# A helical minibinder on the surface of AhpD

How does a small protein hold on to a surface that is partly greasy and partly charged? The site in question, on the alkyl hydroperoxide reductase AhpD from Alteromonas, posed that problem. Its helices offered aromatic rings and a methionine, interspersed with amides, acids and bases. A binder had to cover the nonpolar patches while leaving the polar groups with partners or with access to water.

The target sequence: MTNALTPNYLYQHYPNIPTSLTSLVSEHTSDALPSKLIHLVRLLASQINNCEFCQNMHIQEALKDGDTLQRIDALPTWKSCLLFTEQEKQALLWTKTLTLLHENNNIADEYKDTLEAFGEQRFMALTTVILQINSWNRIAKGLGF

The starting binder, 69 residues long: NNFYFKFSEIAMPVIALVEDVDSLDELKELMEKLGFDFTKEEINEALYLLDEMGGFSDEIMEKIRKLKV

Modelled complex:
């Protein structure tokens, strides 16, 4: 029991894990996408993964970056919500698909539609953000942040 | 303006490490030693937002408040 890994222990003894995840989304990657969209992607993934710590962080990022409580509150039901643009909905669909990878039989169609909506550079930036946040969700939730 | 994109990336190591230091300068030095290359200004702004958020243990909240400038 005294050997459980704490967040402090992770950062002090295995800093390459969080530093590598931080560096995965470079400034160039984040510049390819609207910052508000990145916040929604990270928040939705965190909701799907039930990571309360990550949800709280991304809610604050979204609000401080000019999003609204109305859009944030609606995010769990994004698909039927008129507050999100079609491009935002496509990114959120891709986020759900990659987060719940085992649950989707139509990945090829969603890949094609998402790639067409964003183009290659933005599609790869979006995919990278999704990979990063899912890894952070596993660390934060799995280690008890 | 880039800070709000980065807040969670700064906040996570801050929360993990505040218990080990007694000042913002020490926090920045420890974070640099461990490979996190954020400015003192970015770290301080994260401390300010974490204080606004609340919801951490009393010990962590006390440290956040002590370290912010």
């Amino acid at each position: 029991m005294t050997n459980a890994l704490t967040p402090n222990y992770l950062y002090q003894h295995y800093p390459n894990i969080p530093t590598s995840l931080t560096s995965l989304v470079s400034e160039h990657t984040s510049d390819a996408l609207p910052s508000k969209l990145i916040h929604l992607v990270r928040l939705l993934a965190s909701q799907i993964n039930n990571c309360e710590f990550c949800q709280n962080m991304h809610i604050q990022e979204a609000l401080k970056d000019g999003d609204t409580l109305q859009r944030i509150d609606a995010l769990p039901t994004w698909k039927s919500c008129l507050l999100f643009t079609e491009q935002e909905k496509q990114a959120l669909l891709w986020t759900k698909t990659l987060t719940l990878l085992h649950e989707n039989n139509n990945i090829a169609d969603e890949y094609k539609d998402t790639l067409e909506a964003f183009g290659e550079q933005r599609f790869m930036a979006l995919t990278t953000v999704i990979l990063q946040i899912n890894s952070w969700n596993r660390i934060a939730k799995g280690l008890g942040f | 303006n880039n800070f709000y994109f980065k807040f969670s990336e700064i906040a996570m190591p801050v929360i993990a490490l505040v218990e080990d230091v007694d000042s913002l300068d020490e926090l920045k030095e420890l974070m640099e030693k461990l490979g996190f290359d954020f400015t003192k200004e970015e770290i301080n702004e994260a401390l300010y937002l974490l204080d606004e958020m609340g919801g951490f243990s009393d010990e962590i909240m006390e440290k956040i408040r002590k370290l912010k400038v």

The binder laid its first helix across the site, with support from its second and third helices and a loop. Every structure here was computed, and every change in binding was a model's judgment of a predicted interface, with nothing measured. Each variant carried one edit and was compared with the baseline, the best design up to that point.

## The loop beside Thr22

The first variant changed the binder's phenylalanine 38 to tyrosine. Phe38 sat in a loop and only grazed the target's Thr22. The variant was predicted to bind better, and it became the baseline.

Tyr38 made the same glancing contact. Elsewhere, the binder's Glu9 lost its salt bridge to the target's Arg42 and its hydrogen bond to Gln132, and the binder's Ile15 left the target's Phe53. A hydroxyl may suit a partly exposed ring, but the contacts did not explain the gain.

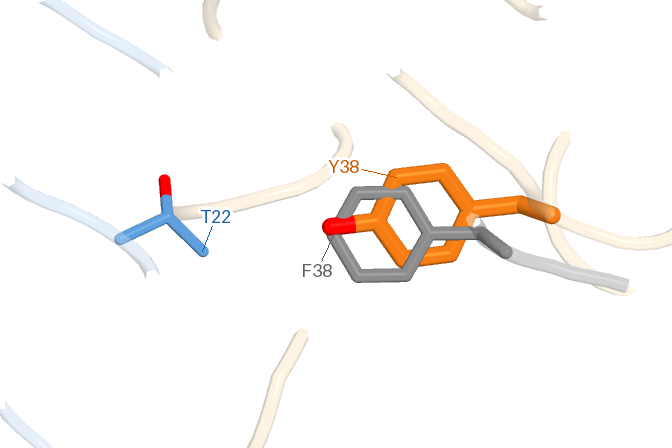
Phenylalanine 38 to tyrosine beside the target's Thr22, with the old side chain in gray, the new one in orange and the target in blue. Each close-up shows one of several predicted models, with close polar atoms joined by dashes; only those that persist from model to model count as bonds in the text.

## Along the first helix

Next came alanine 11 to tyrosine, in the first helix, where the alanine's methyl group rested on the target's Met57. Predicted binding was far weaker. The tyrosine found no stable contact, and the binder's Phe7 and Met53 also came off Met57, although Phe5 and Ser8 picked up contacts. The ring was probably too large for the space and displaced its neighbors.

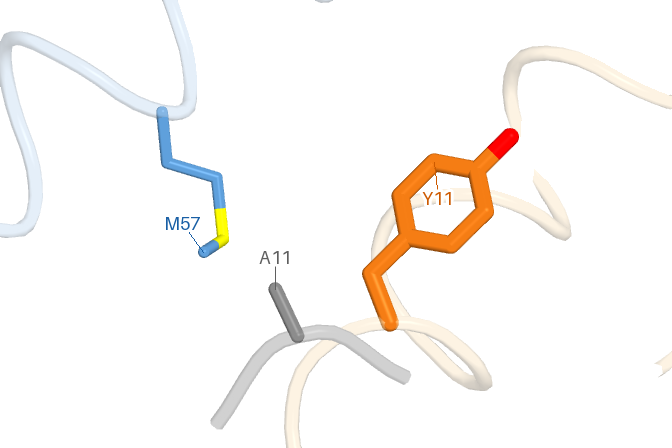
Alanine 11 to tyrosine, shown with the target's Met57.

Farther along, the binder's Leu17 lay against the target's Tyr11 and Gln12. Changing leucine 17 to arginine gave a variant that scored far below the baseline. Arg17 only brushed Asn8, Tyr11 and Gln12, and the binder's Leu34 lost its hold on Gln12 and Pro15. A compact nonpolar side chain had apparently supported this whole patch in a way that a long, charged one could not.

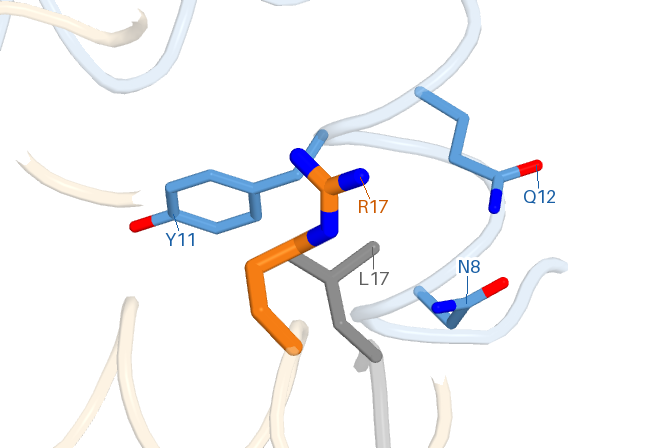
Leucine 17 to arginine, with Asn8, Tyr11 and Gln12 of the target.

The binder's Phe7 spread its ring over the target's Met57 and Glu61. The edit of phenylalanine 7 to alanine was predicted to destabilize the complex. Ala7 had no lasting contact with the target, and some new packing between the binder's Ser8 and Glu61 did not compensate. Methionine pairs well with aromatic rings, and a methyl group was presumably too short to take over.

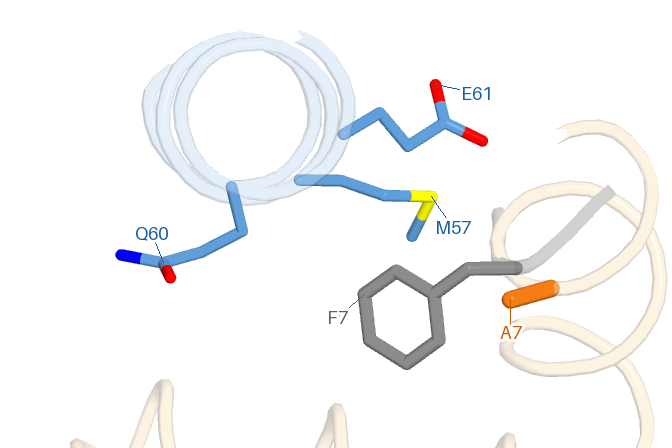
Phenylalanine 7 to alanine, with the target's Met57, Gln60 and Glu61.

Near the start of the helix, tyrosine 4 to glutamate replaced a ring that leaned on the target's Lys64. This variant scored level with the baseline and was not kept. Glu4 lay against both Lys64 and Asp65, which put its negative charge close to the aspartate's. Attraction to one neighbor may have offset repulsion from the other.

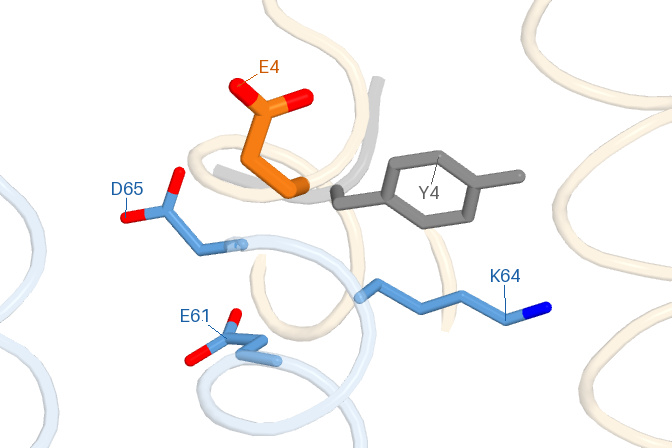
Tyrosine 4 to glutamate, near the target's Glu61, Lys64 and Asp65.

In the middle of the helix, the binder's Met12 reached into a cluster of target rings: Phe53, Trp136 and Phe145. With the edit of methionine 12 to valine, the binder was predicted to bind more weakly. Val12 kept Phe53 and touched Tyr11, but lost Trp136 and Phe145. The likely reason was reach, since a flexible methionine can thread between rings while valine's bulk stays near the backbone.

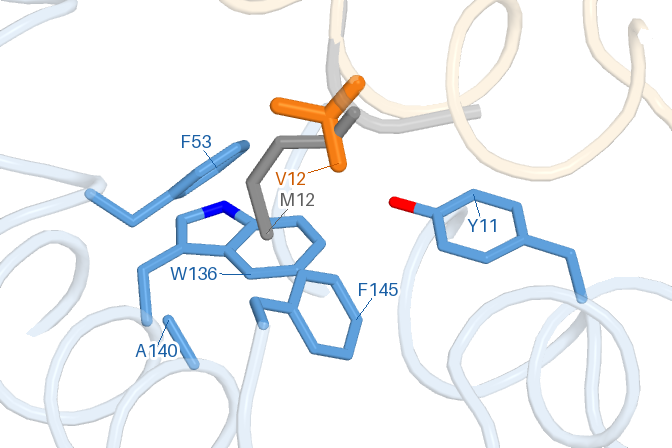
Methionine 12 to valine, among the target's Tyr11, Phe53, Trp136, Ala140 and Phe145.

At the far end, the binder's Asp20 formed hydrogen bonds with the target's Asn8 and Gln12. Changing aspartate 20 to serine left predicted binding essentially unchanged, and the aspartate stayed. Ser20 bonded to the same partners. Both were neutral amides, so the position seemed to call for a hydrogen-bonding group without needing a charge.

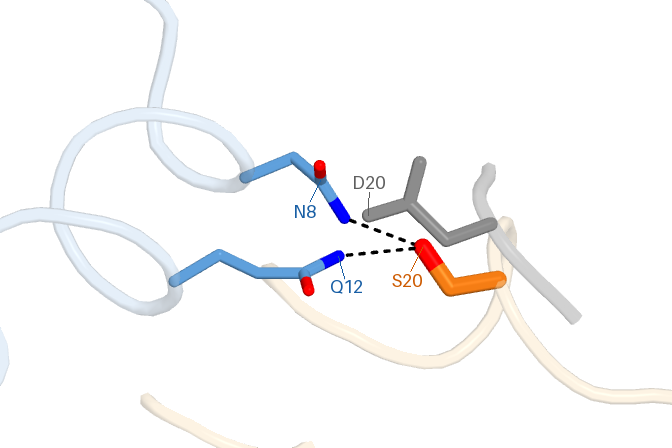
Aspartate 20 to serine, with the target's Asn8 and Gln12.

## The loop over Pro18 and the surface around Met57

The binder's loop residue Phe36 covered the target's Tyr11, Pro18 and Thr19. Phenylalanine 36 to methionine was predicted to bind about as well as the baseline, which was retained. Met36 held only Tyr11. However, the binder's Phe5 gained packing on the target's Arg42, Ile15 returned to Phe53, and Glu19 formed a hydrogen bond to Asn8. These gains may have balanced the smaller footprint.

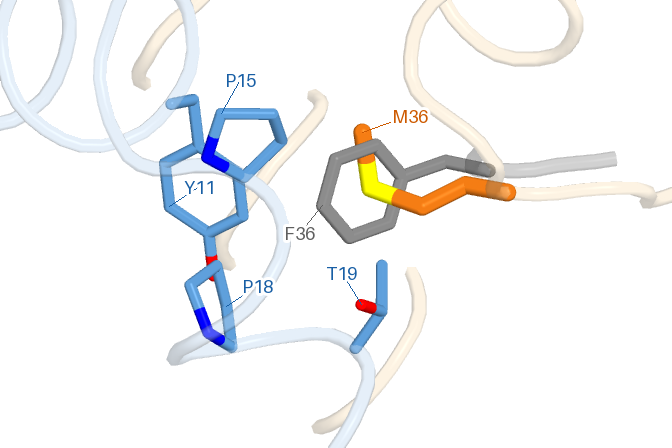
Phenylalanine 36 to methionine, with the target's Tyr11, Pro15, Pro18 and Thr19.

Another variant changed phenylalanine 7 to valine, again removing the ring that lay over the target's Met57 and Glu61. It scored below the baseline. Val7 reached Glu61 but not Met57, and new contacts from the binder's third helix to Gln60 and Phe53 did not make up the difference. As with alanine, being nonpolar was apparently not enough without the size to cover Met57.

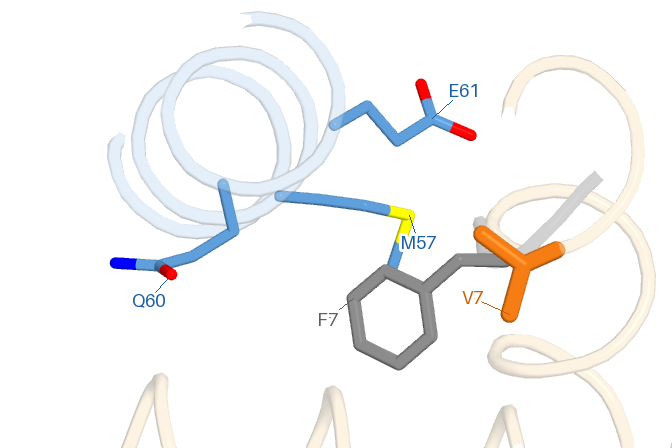
Phenylalanine 7 to valine, beside the target's Met57, Gln60 and Glu61.

One turn away, alanine 11 to isoleucine put a branched hydrocarbon where the methyl group met the target's Met57. The variant was predicted to bind far worse. Ile11 still touched Met57, and the only contact lost was between the binder's Met53 and the target's Gln60. That alone hardly accounted for so large a drop, but together with the tyrosine result it suggested a space too tight for added bulk.

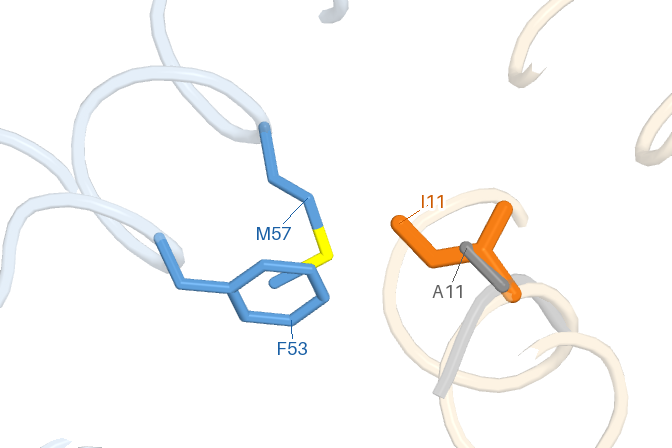
Alanine 11 to isoleucine, with the target's Phe53 and Met57.

On the third helix, the binder's Leu49 rested against the target's Lys64. Leucine 49 to threonine was predicted neither to stabilize nor to destabilize the complex, and was not carried forward. Thr49 only skimmed Gln60 and Lys64, while the binder's Phe7 gained Gln60 and Ile15 gained Phe53. Packing against a flexible surface lysine was probably worth little and easily replaced.

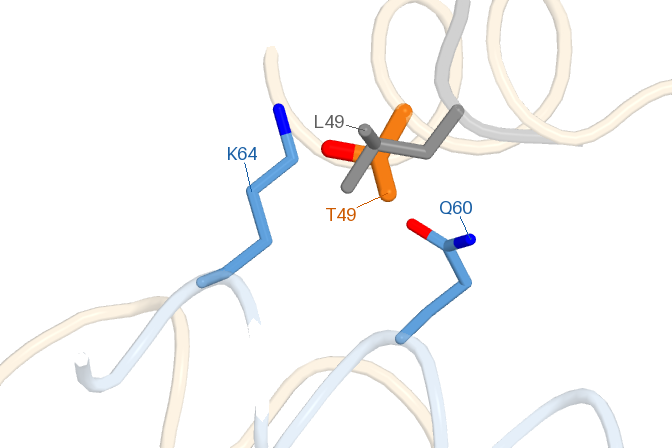
Leucine 49 to threonine, near the target's Gln60 and Lys64.

## The Tyr11 and Met57 patches

The binder's Ala16 nestled against the target's Pro7 and Tyr11, with a backbone hydrogen bond to Asn8. After the edit of alanine 16 to leucine, predicted binding was much weaker. The model could not place this binder on the target with confidence, so no new contacts could be trusted. A backbone hydrogen bond demands a close approach, which a leucine plausibly blocked.

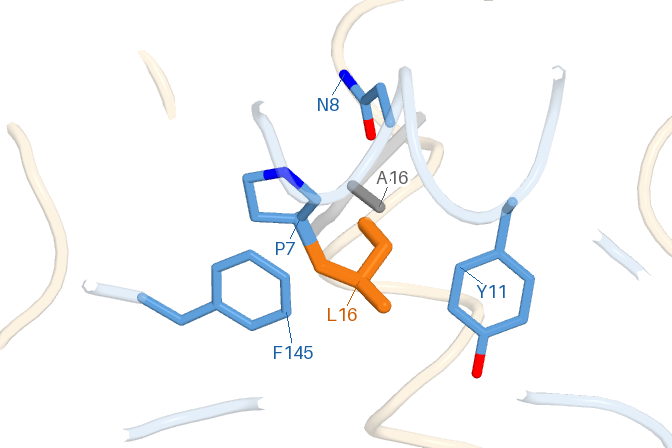
Alanine 16 to leucine, with the target's Pro7, Asn8, Tyr11 and Phe145.

Phenylalanine 7 to histidine exchanged the ring on the target's Met57 and Glu61 for a smaller, polar one. This variant scored far below the baseline. His7 made no consistent contact with the target. All three replacements had now given up Met57, pointing to a need for a broad nonpolar face. Histidine may have fared worst because its nitrogens are also costly to take out of water.

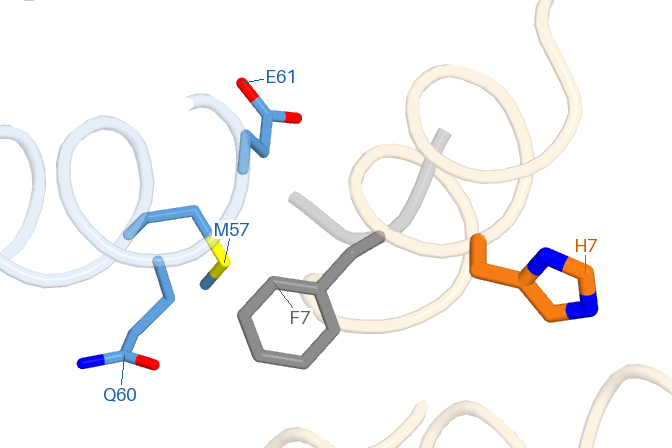
Phenylalanine 7 to histidine, with Met57, Gln60 and Glu61 of the target.

Leucine 17 to glutamine placed a neutral amide where the leucine had lain on the target's Tyr11 and Gln12. The binder was predicted to bind far more weakly. Gln17 made a hydrogen bond to Gln12 but no longer packed on Tyr11, and the binder's Leu34 again lost Gln12 and Pro15. Since glutamine and arginine shared this pattern, the likely cause was the loss of nonpolar packing, with or without a charge.

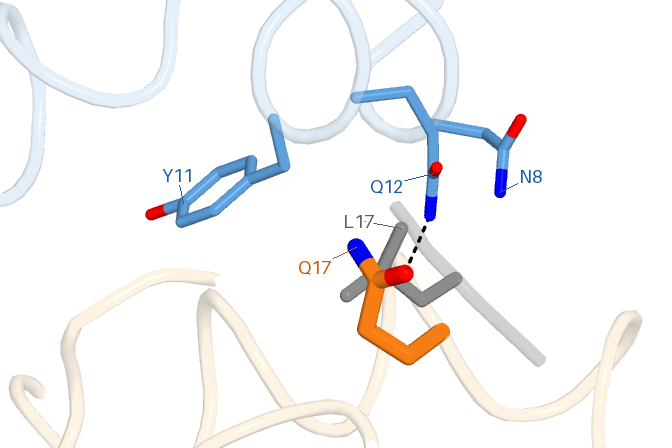
Leucine 17 to glutamine, beside the target's Asn8, Tyr11 and Gln12.

In the third helix, the binder's Leu50 made only marginal contact with the target's Met57. The edit of leucine 50 to tyrosine was predicted to destabilize the complex severely. Tyr50 merely grazed Phe53 and Met57. The binder's Met12 gained contact with Met57, but its Phe7 and Met53 both lost theirs. The larger ring probably disturbed the arrangement of binder side chains around that methionine.

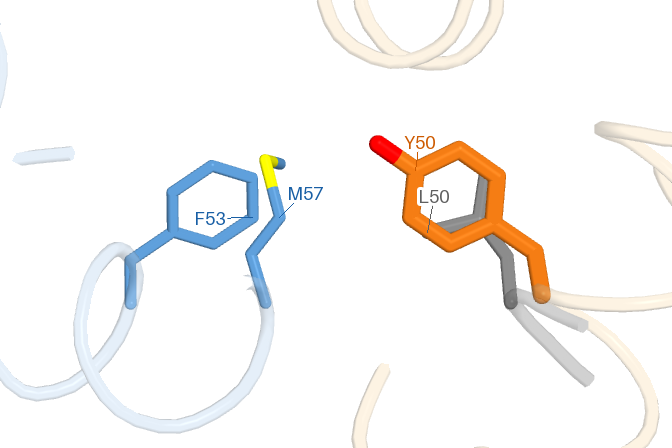
Leucine 50 to tyrosine, with the target's Phe53 and Met57.

Back in the loop, phenylalanine 36 to tryptophan enlarged the ring covering the target's Tyr11, Pro18 and Thr19. The variant was predicted to bind worse. Trp36 touched the same residues, and the binder's Ile15 gained Phe53, so the contacts offered no clear explanation. Given that the slimmer methionine had been tolerated, the indole may have been an awkward fit.

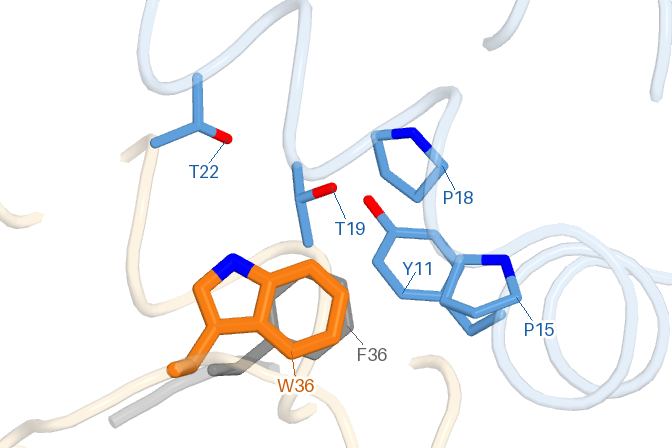
Phenylalanine 36 to tryptophan, over the target's Tyr11, Pro15, Pro18, Thr19 and Thr22.

## The first and third helices

Near the binder's amino terminus, Phe5 lay on the target's Ser30, Ser35 and Ile38. With phenylalanine 5 to isoleucine, the design was predicted to bind more tightly, and this edit joined Tyr38 in the baseline.

Ile5 left Ser30, kept Ser35 and Ile38, and added His39, along with a backbone hydrogen bond to Arg42. The binder's Ile15 also regained the target's Phe53, while Glu19 stopped packing on Asn8. The more compact side chain seemed to let the helix settle close enough for its backbone to take part.

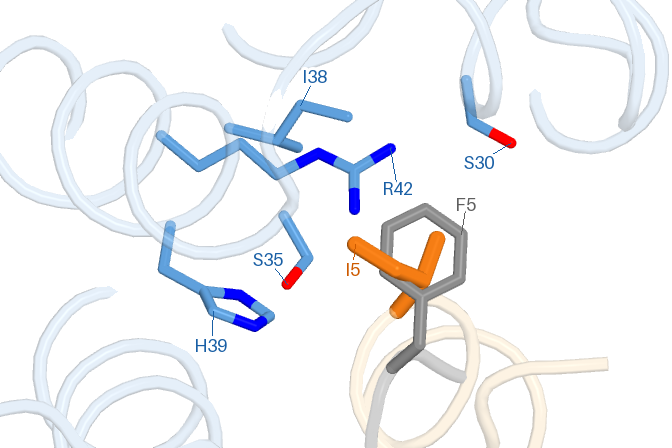
Phenylalanine 5 to isoleucine, with the target's Ser30, Ser35, Ile38, His39 and Arg42.

The binder's Pro13 sat within the first helix, against the target's Tyr11. Proline 13 to alanine scored above the baseline and was carried forward.

Ala13 kept Tyr11, and the binder's Glu9 gained a hydrogen bond to the target's Trp136. Some packing was lost: the binder's Ile5 left His39, Ala11 left Met57 and Leu34 left Gln12. Proline lacks the amide hydrogen that a helix uses to bond to its preceding turn, in this case to Glu9. Alanine could supply it, so the gain may have come from a more regular helix.

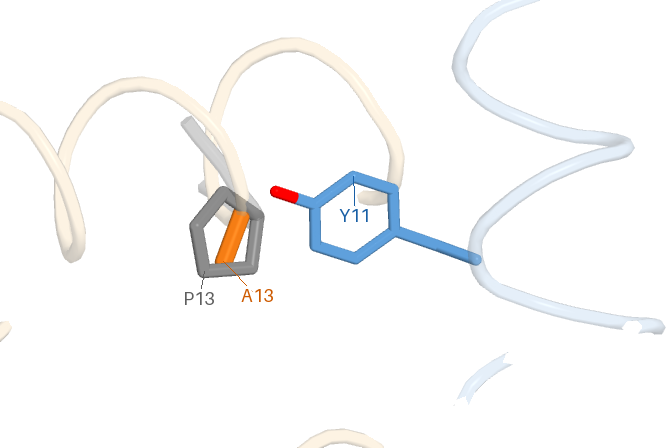
Proline 13 to alanine, against the target's Tyr11.

On the third helix, the binder's Glu52 formed a salt bridge with the target's Lys64. Glutamate 52 to glutamine made no appreciable difference to predicted binding, so the glutamate remained. Gln52 formed a hydrogen bond to the same lysine. Water screens exposed charges, which could explain why a neutral partner served about as well.

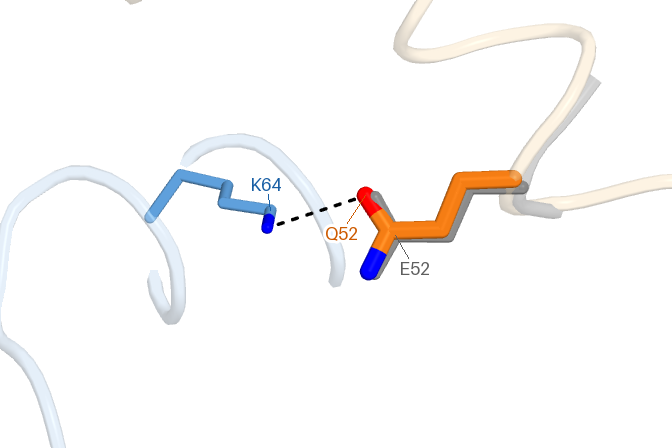
Glutamate 52 to glutamine, facing the target's Lys64.

## The interface as a whole

The best design combined three edits: phenylalanine 38 to tyrosine, phenylalanine 5 to isoleucine and proline 13 to alanine. It was predicted to bind far better than the starting binder, and its interface was modelled with confidence.

Its sequence: NNFYIKFSEIAMAVIALVEDVDSLDELKELMEKLGFDYTKEEINEALYLLDEMGGFSDEIMEKIRKLKV

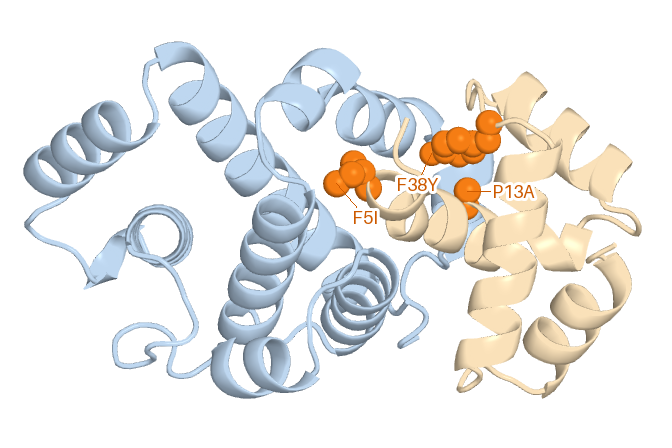
The whole final complex, with the target in pale blue, the binder in pale orange and the side chains that differ from the start as orange spheres.

So what did this target want? The predictions favored a first helix that lay close to the surface and carried well-fitted nonpolar side chains. That meant phenylalanine at binder position 7 over the target's Met57, a long methionine at 12 among Phe53, Trp136 and Phe145, and leucine at 17 on Tyr11 and Gln12. They preferred isoleucine to phenylalanine at 5, alanine to proline at 13 and, for unclear reasons, tyrosine at 38.

The polar margins were more forgiving. Neutral hydrogen-bonding side chains scored about as well as acids at binder positions 20 and 52, and positions 4 and 49 each tolerated a change in character. The binder's Ser8 and Glu9 made hydrogen bonds in the final model but were never edited, so their importance remained untested.

The predictions disfavored shortening the side chains at 7 and 12, and putting polar ones at 7 or 17. They also went against enlarging the alanines at 11 and 16, the leucine at 50 or the phenylalanine at 36. The design they favored reached into the target's nonpolar patches and stayed small where the two proteins came closest.